Scientist: The target is a DUF2963 domain-containing protein from Candidatus Phytoplasma solani: MVRPLKTINNQRRIKKMQKAKEYQTINYQSDGKTINFIEEFDPSTDKPVKTTFYQSDGTTVDYISEFDPSTRKIVKVTNFQQDGTTVDSISDFDPSTGKKVKTINYRSDGTIIDIFNF

The starting minibinder is: MELYEFDFRRRRRSYLFIVYRLPDGRLLVTAYDYDAGEYYREVVDPEEIEDEYDAFMVAQLVYYSHLRNLR

Here is the predicted structure of the unmutated complex.
Amino acid sequence: MVRPLKTINNQRRIKKMQKAKEYQTINYQSDGKTINFIEEFDPSTDKPVKTTFYQSDGTTVDYISEFDPSTRKIVKVTNFQQDGTTVDSISDFDPSTGKKVKTINYRSDGTIIDIFNF
Amino acid sequence: MELYEFDFRRRRRSYLFIVYRLPDGRLLVTAYDYDAGEYYREVVDPEEIEDEYDAFMVAQLVYYSHLRNLR
């Protein structure tokens, strides 16, 4: 067990350096090099706010999940088409219950195909 | 006993993720693929899932591991 000496100034300086590193974590695919997903955290609360999931190439976005930092519940999923930029669907969730409320499906031109309410 | 349940949609396919607690206290994470009529499951230790966020993230890992290992 190592306990380096710390003052308030040292703790704030270390926290700033860790804050730049700890505001996101990267999960890798089995090769240890290709990104699977990236988690982003609120720097003041350390609570998750957003996770970006990538396609098998590790660079093209597959979908994005957003979370309510106060409840840690999912609030939104944005699903992309294979190009990683055109929205395919958006699902909204109730931030107090975490239950799905609505899904909007889109055409590639951005117009709505249909809307499901739950 | 069901602990968590999530609807998940990817590329016009719909999935249901469910976390059950087994009688021995371990957790069963199930990803059900509605369009294929198939499911994928993994048993995990209860310490891996302490809240709804953990459940969602572990369920995504079960799903992605299946996708990448099947094709």

All structures and binding effects discussed here are computed predictions, not measurements.

Does making R10->P, R12->K and Y53->W in the binder strengthen or weaken the complex?

Colleague: It is predicted to weaken it greatly, leaving no reliable pose. In the parent sequence, binder R10 and R12 form salt bridges with target D62 and D88, and binder Y53 hydrogen-bonds to target E39. Proline removes a charge and may distort the first strand, while tryptophan lacks tyrosine's hydroxyl, but the effects cannot be separated.

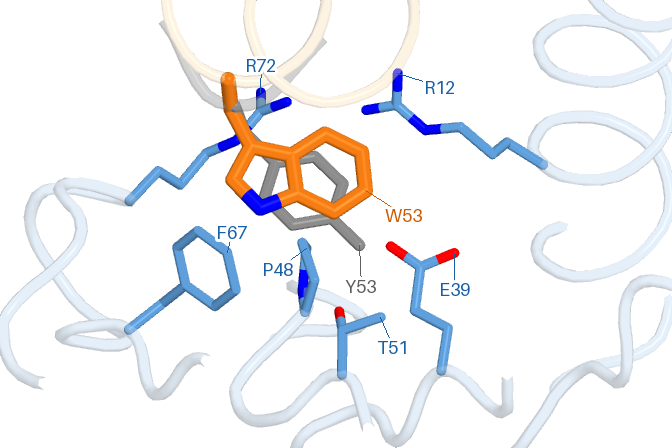
Binder Y53->W, with the old side chain gray and the new one orange, beside target E39, P48, F67 and R72 in blue. Only one of the repeated predictions is pictured each time, with dashes for its possible hydrogen bonds; only those that persist from model to model count as bonds in the text.

Scientist: What do D51->M and M57->I do to affinity for the target?

Colleague: They reduce the predicted affinity, and the binder's placement becomes uncertain. Its loop residue D51 pairs with target R72, a salt bridge methionine cannot make. Its helix residue M57 rests against target F37, E39, T51 and F53. Either substitution could contribute.

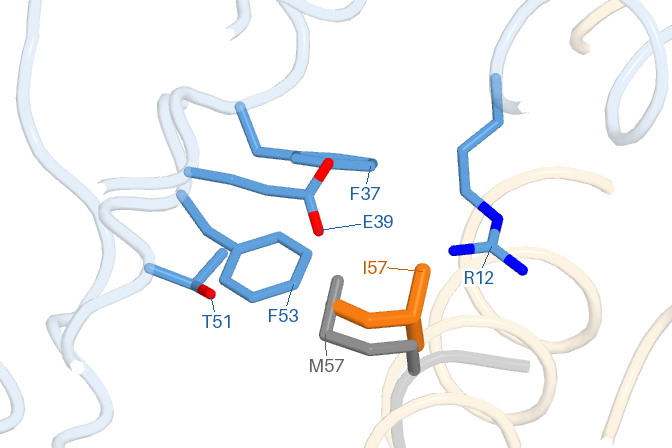
Binder M57->I beside target F37, E39, T51 and F53.

Scientist: Is Y53->S with M57->D an upgrade?

Colleague: No, a predicted downgrade, with no dependable bound structure. Binder Y53 lies against target P48, F67 and R72, a surface serine is too small to cover. Aspartate at binder position 57 would put a negative charge near target E39 and aromatic rings, probably a poor match.

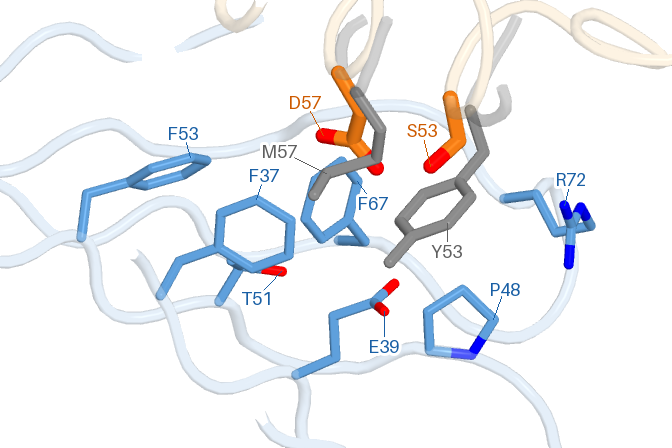
Binder Y53->S and M57->D, overlaid on the parent's pose, with target F37, E39, F53, F67 and R72.

Scientist: How would you tag the variant with R9->H and M57->N: better, worse or tie?

Colleague: Worse, by a wide predicted margin, and no clear pose emerges. Binder R9, on the first strand, hydrogen-bonds to target N105 and, through its backbone, to target N79. Histidine may lack the reach for the former, and polar asparagine seems ill suited to the aromatic patch under binder M57.

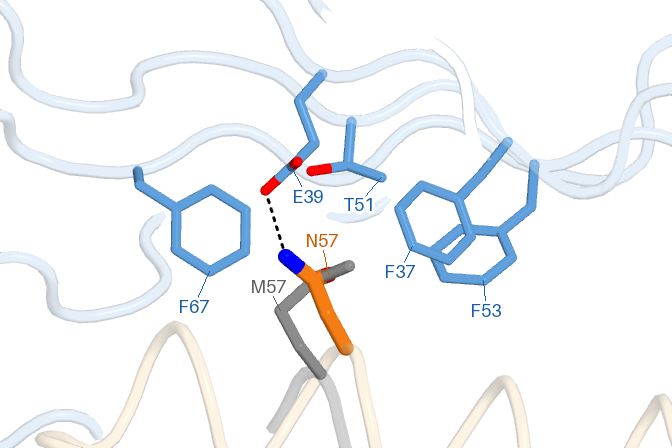
Binder M57->N near target F37, E39, T51 and F53.

Scientist: Does binding survive D54->E and F56->K intact?

Colleague: No, it is expected to weaken sharply, with no trustworthy pose. On the binder's helix, D54 pairs with target R72, while F56 nestles against target S65, F67 and I74. Glutamate keeps the charge, so I suspect the lysine in that largely nonpolar site, though it is not isolated.

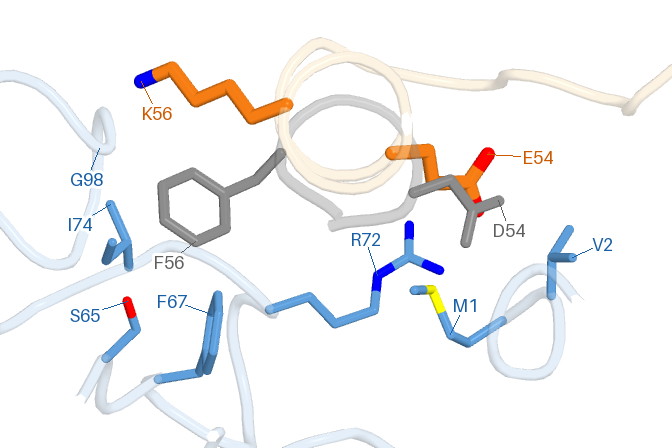
Binder F56->K and D54->E with target S65, F67, R72 and I74.

Scientist: Do E38->G and Y64->R strengthen or weaken the complex?

Colleague: They strengthen it greatly in the prediction, and this becomes the parent sequence. Binder Y64, on the helix, touches target F53 and Y63 and hydrogen-bonds to target D62. Arginine still touches F53, forms a salt bridge with D62, and hydrogen-bonds to target N36 and Y63 and the backbones of target N36 and Y54. Its long stem and charged tip plausibly suit this mixed aromatic and polar site. Binder position 38 makes no lasting contact either way, though an indirect effect is possible.

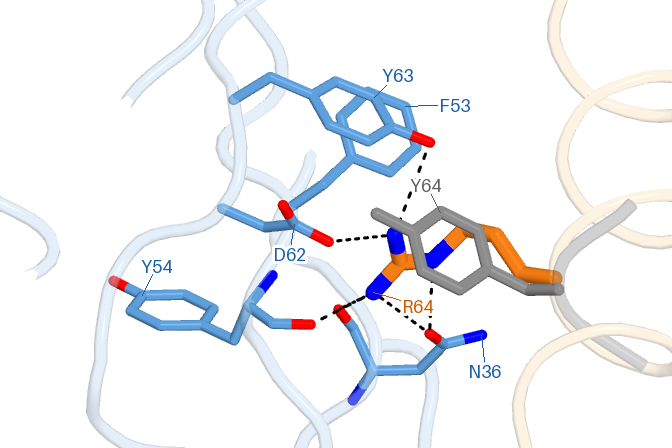
Binder Y64->R among target N36, F53, Y54, D62 and Y63.

Scientist: What happens to affinity with E52->D and L61->I?

Colleague: The computed affinity rises, and both helix substitutions join the parent sequence. Binder D52 keeps the salt bridge to target K73 with a shorter side chain. Binder I61 retains contact with target F37 and adds target I8, while binder F6 gains target I74 and F93. The extra nonpolar contact may explain the gain, but neither substitution can take sole credit.

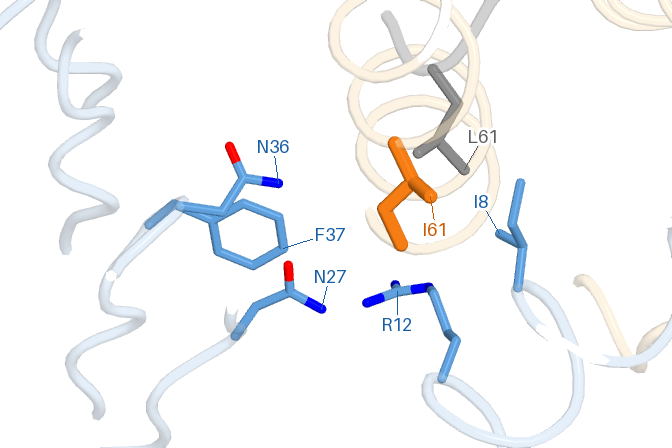
Binder L61->I near target I8, N36 and F37.

Scientist: Is the combination of E5->Q, Y40->I and D51->Q an upgrade?

Colleague: No, a large predicted downgrade. Binder position 51 trades its salt bridge with target R72 for a hydrogen bond to target E39. The binder shifts, and its D52 loses target K73. Its strand positions 5 and 40 have little or no contact. Both variants that neutralize binder D51 fare badly, suggesting that this charge helps position the helix.

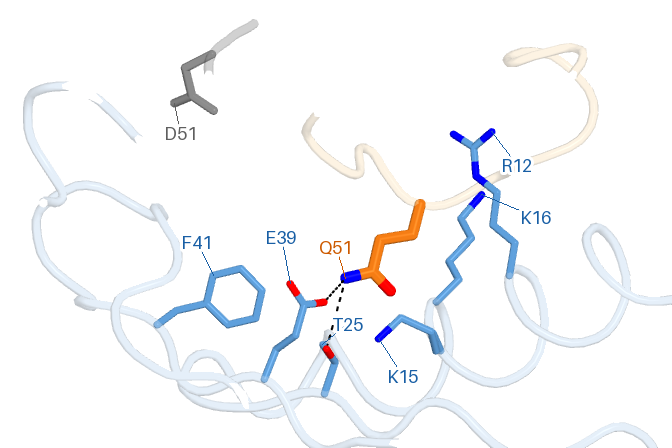
Binder D51->Q, with the old binder overlaid on the new pose, near target T25, E39 and F41.

Scientist: Better, worse or tie for R12->I, Y63->F and R64->L?

Colleague: Much worse in the prediction, with no convincing pose. Leucine cannot reproduce binder R64's hydrogen bonds or its salt bridge to target D62, and isoleucine cannot replace the pairing of binder loop residue R12 with target D88. Binder Y63 only grazes the target's own Y63, so the lost arginines are the likelier cause.

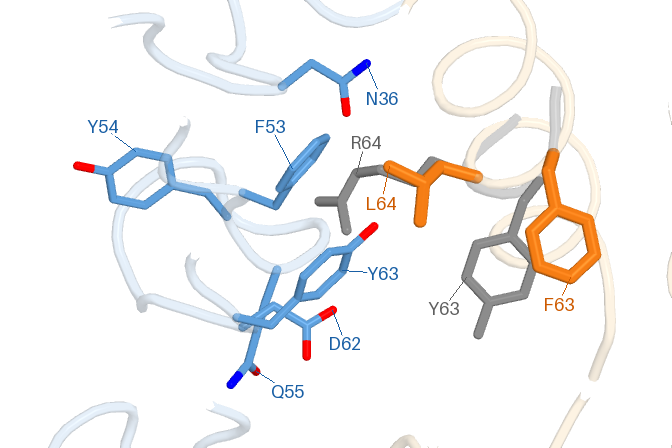
Binder R64->L and Y63->F beside target N36, F53, D62 and Y63.

Scientist: Does binding survive M57->I and N69->S intact?

Colleague: Yes, predicted binding is about the same, and the parent sequence stays. Binder I57 keeps target F37 and E39 but loses target F53, while binder position 69, late in the helix, has no stable contact. Another hydrophobic residue seems acceptable at 57. That points toward D51->M in the earlier pairing with M57->I, although the parent sequence has since changed.

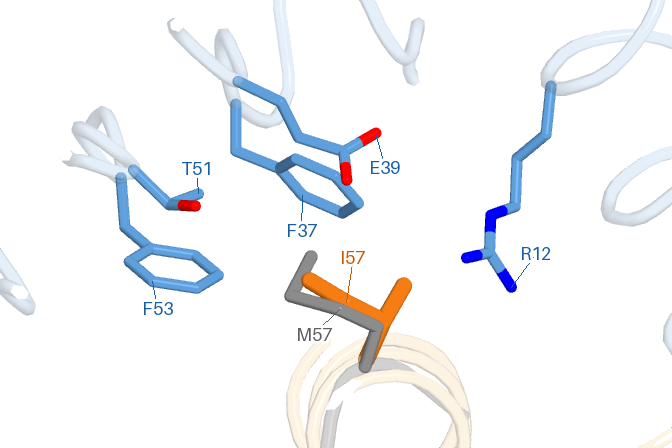
Binder M57->I with target F37, E39, T51 and F53.

Scientist: Do E5->D, E47->N and N69->L strengthen or weaken the complex?

Colleague: Neither, as modelled, so they are not kept. Binder D5 gains a salt bridge to target K99. Binder loop position 47 gives up target N9 and merely brushes target R12, and binder L69 has no steady partner. Binder F6 also loses target I74 and F93, so gains and losses may cancel.

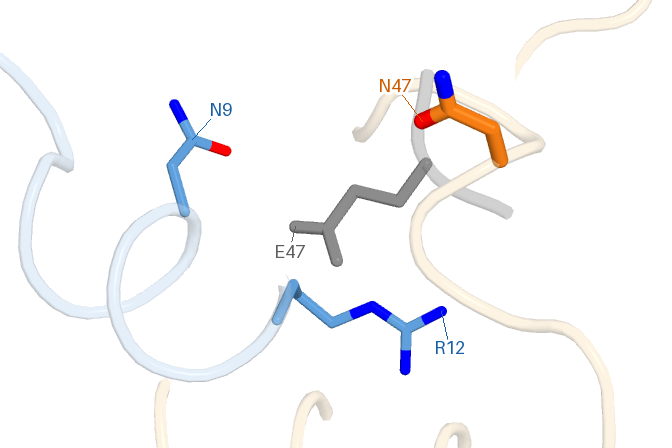
Binder E47->N near target N9 and R12.

Scientist: What do P46->A, F56->Y and Q60->H do to affinity?

Colleague: They raise the predicted affinity, and all enter the parent sequence. Binder Y56 keeps its ring against target S65, F67 and I74 and adds a hydrogen bond to S65. Binder H60, a helical turn away, touches target F53 and hydrogen-bonds to target Y63, as glutamine does. Binder position 46 has no persistent contact. The added hydroxyl is an appealing explanation, but the substitutions arrive together.

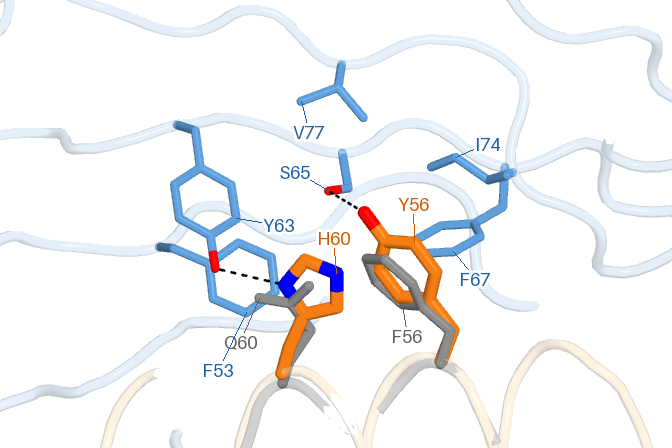
Binder F56->Y and Q60->H against target F53, Y63, S65, F67 and I74.

Scientist: Is E5->N with D45->E an upgrade?

Colleague: No, a steep downgrade in the prediction. Binder position 5 loses a faint contact with target K99, and binder E45, on the fourth strand, just skims target Q11 and R13. Along the first strand, backbone hydrogen bonds appear while binder F8 loses target V77 and binder R9 loses target N105. These contacts do not readily explain so large a drop.

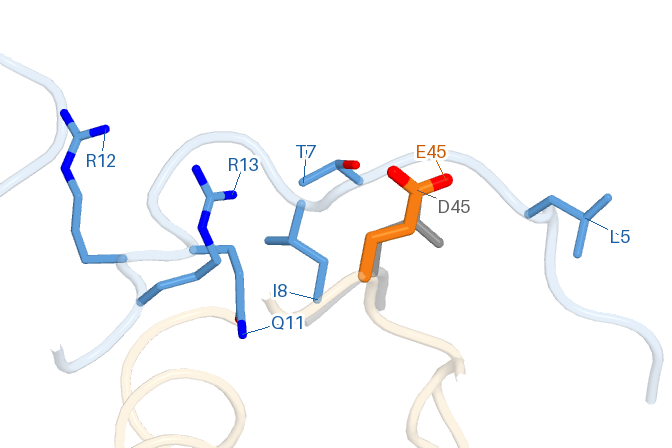
Binder D45->E near target Q11, R12 and R13.

Scientist: Which tag fits R11->E with R68->E: better, worse or tie?

Colleague: Worse, as computed. Binder loop residue R11 forms a salt bridge with target D62, whereas glutamate puts a like charge beside it. On the helix, binder position 68 swaps its hydrogen bond to target N36 for bonds to target S30. The binder moves, and its F8 leaves target Y63 and V77. Charge repulsion is a plausible contributor.

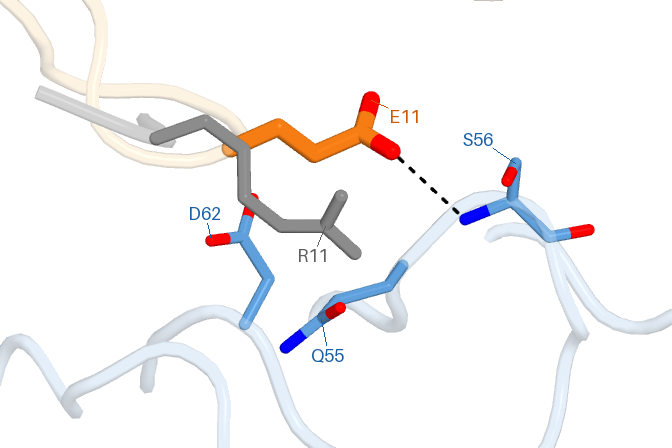
Binder R11->E, with the old binder overlaid on the new pose, beside target Q55, S56 and D62.

Scientist: Does binding come through Y56->N and R64->E intact?

Colleague: No, it is predicted to weaken severely. The small binder N56 loses tyrosine's contacts with target S65, F67 and I74. Binder E64 has no salt bridge to target D62 and sits by target Q29, S30 and N36 in a displaced pose. Both the missing ring and the reversed charge probably matter.

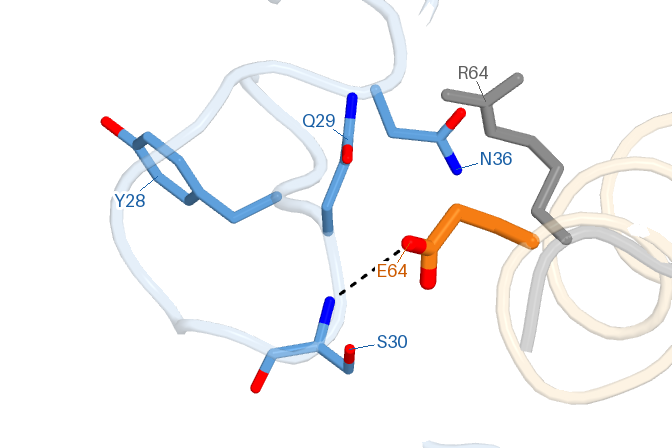
Binder R64->E, with the old binder overlaid on the new pose, near target Y28, Q29, S30 and N36.

Scientist: Do R26->Q and D45->A strengthen or weaken the complex?

Colleague: Neither, by prediction, so the parent sequence stands. These binder strand positions start without stable contacts. Binder Q26 now meets target V2, and binder A45 lightly touches target V2, R3 and L5. Such peripheral contacts apparently add little.

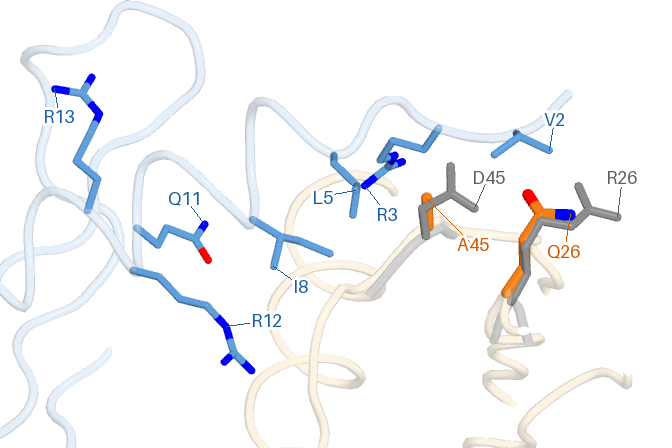
Binder D45->A and R26->Q near target V2, R3 and L5.

Scientist: Which design comes out best overall?

Colleague: The one carrying E38->G, P46->A, E52->D, F56->Y, Q60->H, L61->I and Y64->R. It has a confidently modelled interface and is predicted to bind far better than the start: MELYEFDFRRRRRSYLFIVYRLPDGRLLVTAYDYDAGGYYREVVDAEEIEDDYDAYMVAHIVYRSHLRNLR

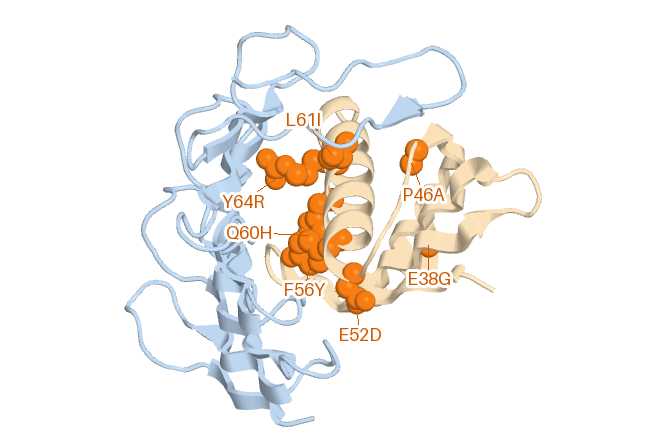
The whole final complex, with the target pale blue, the binder pale orange and side chains that differ from the start as orange spheres.

Scientist: What does this target want from a binder?

Colleague: The predictions favor a helix that covers the target's aromatic sheet, flanked by complementary charges. On the binder, that means aromatic Y53 and Y56, which also hydrogen-bond to target E39 and S65, hydrophobic side chains at 57 and 61 against target F37, and a hydrogen-bonding residue such as histidine at 60 by target Y63. They favor binder arginines at 10, 11 and 64 around target D62 and at 12 by target D88, with binder acids at 51, 52 and 54 facing target R72 and K73.

Because the substitutions come in groups, each preference is an inference. Still, the predictions argue against neutralizing binder position 51, stripping or reversing the positive charges near target D62, and replacing the ring at binder position 56 or the hydrophobic chain at 57 with a charged or small polar side chain.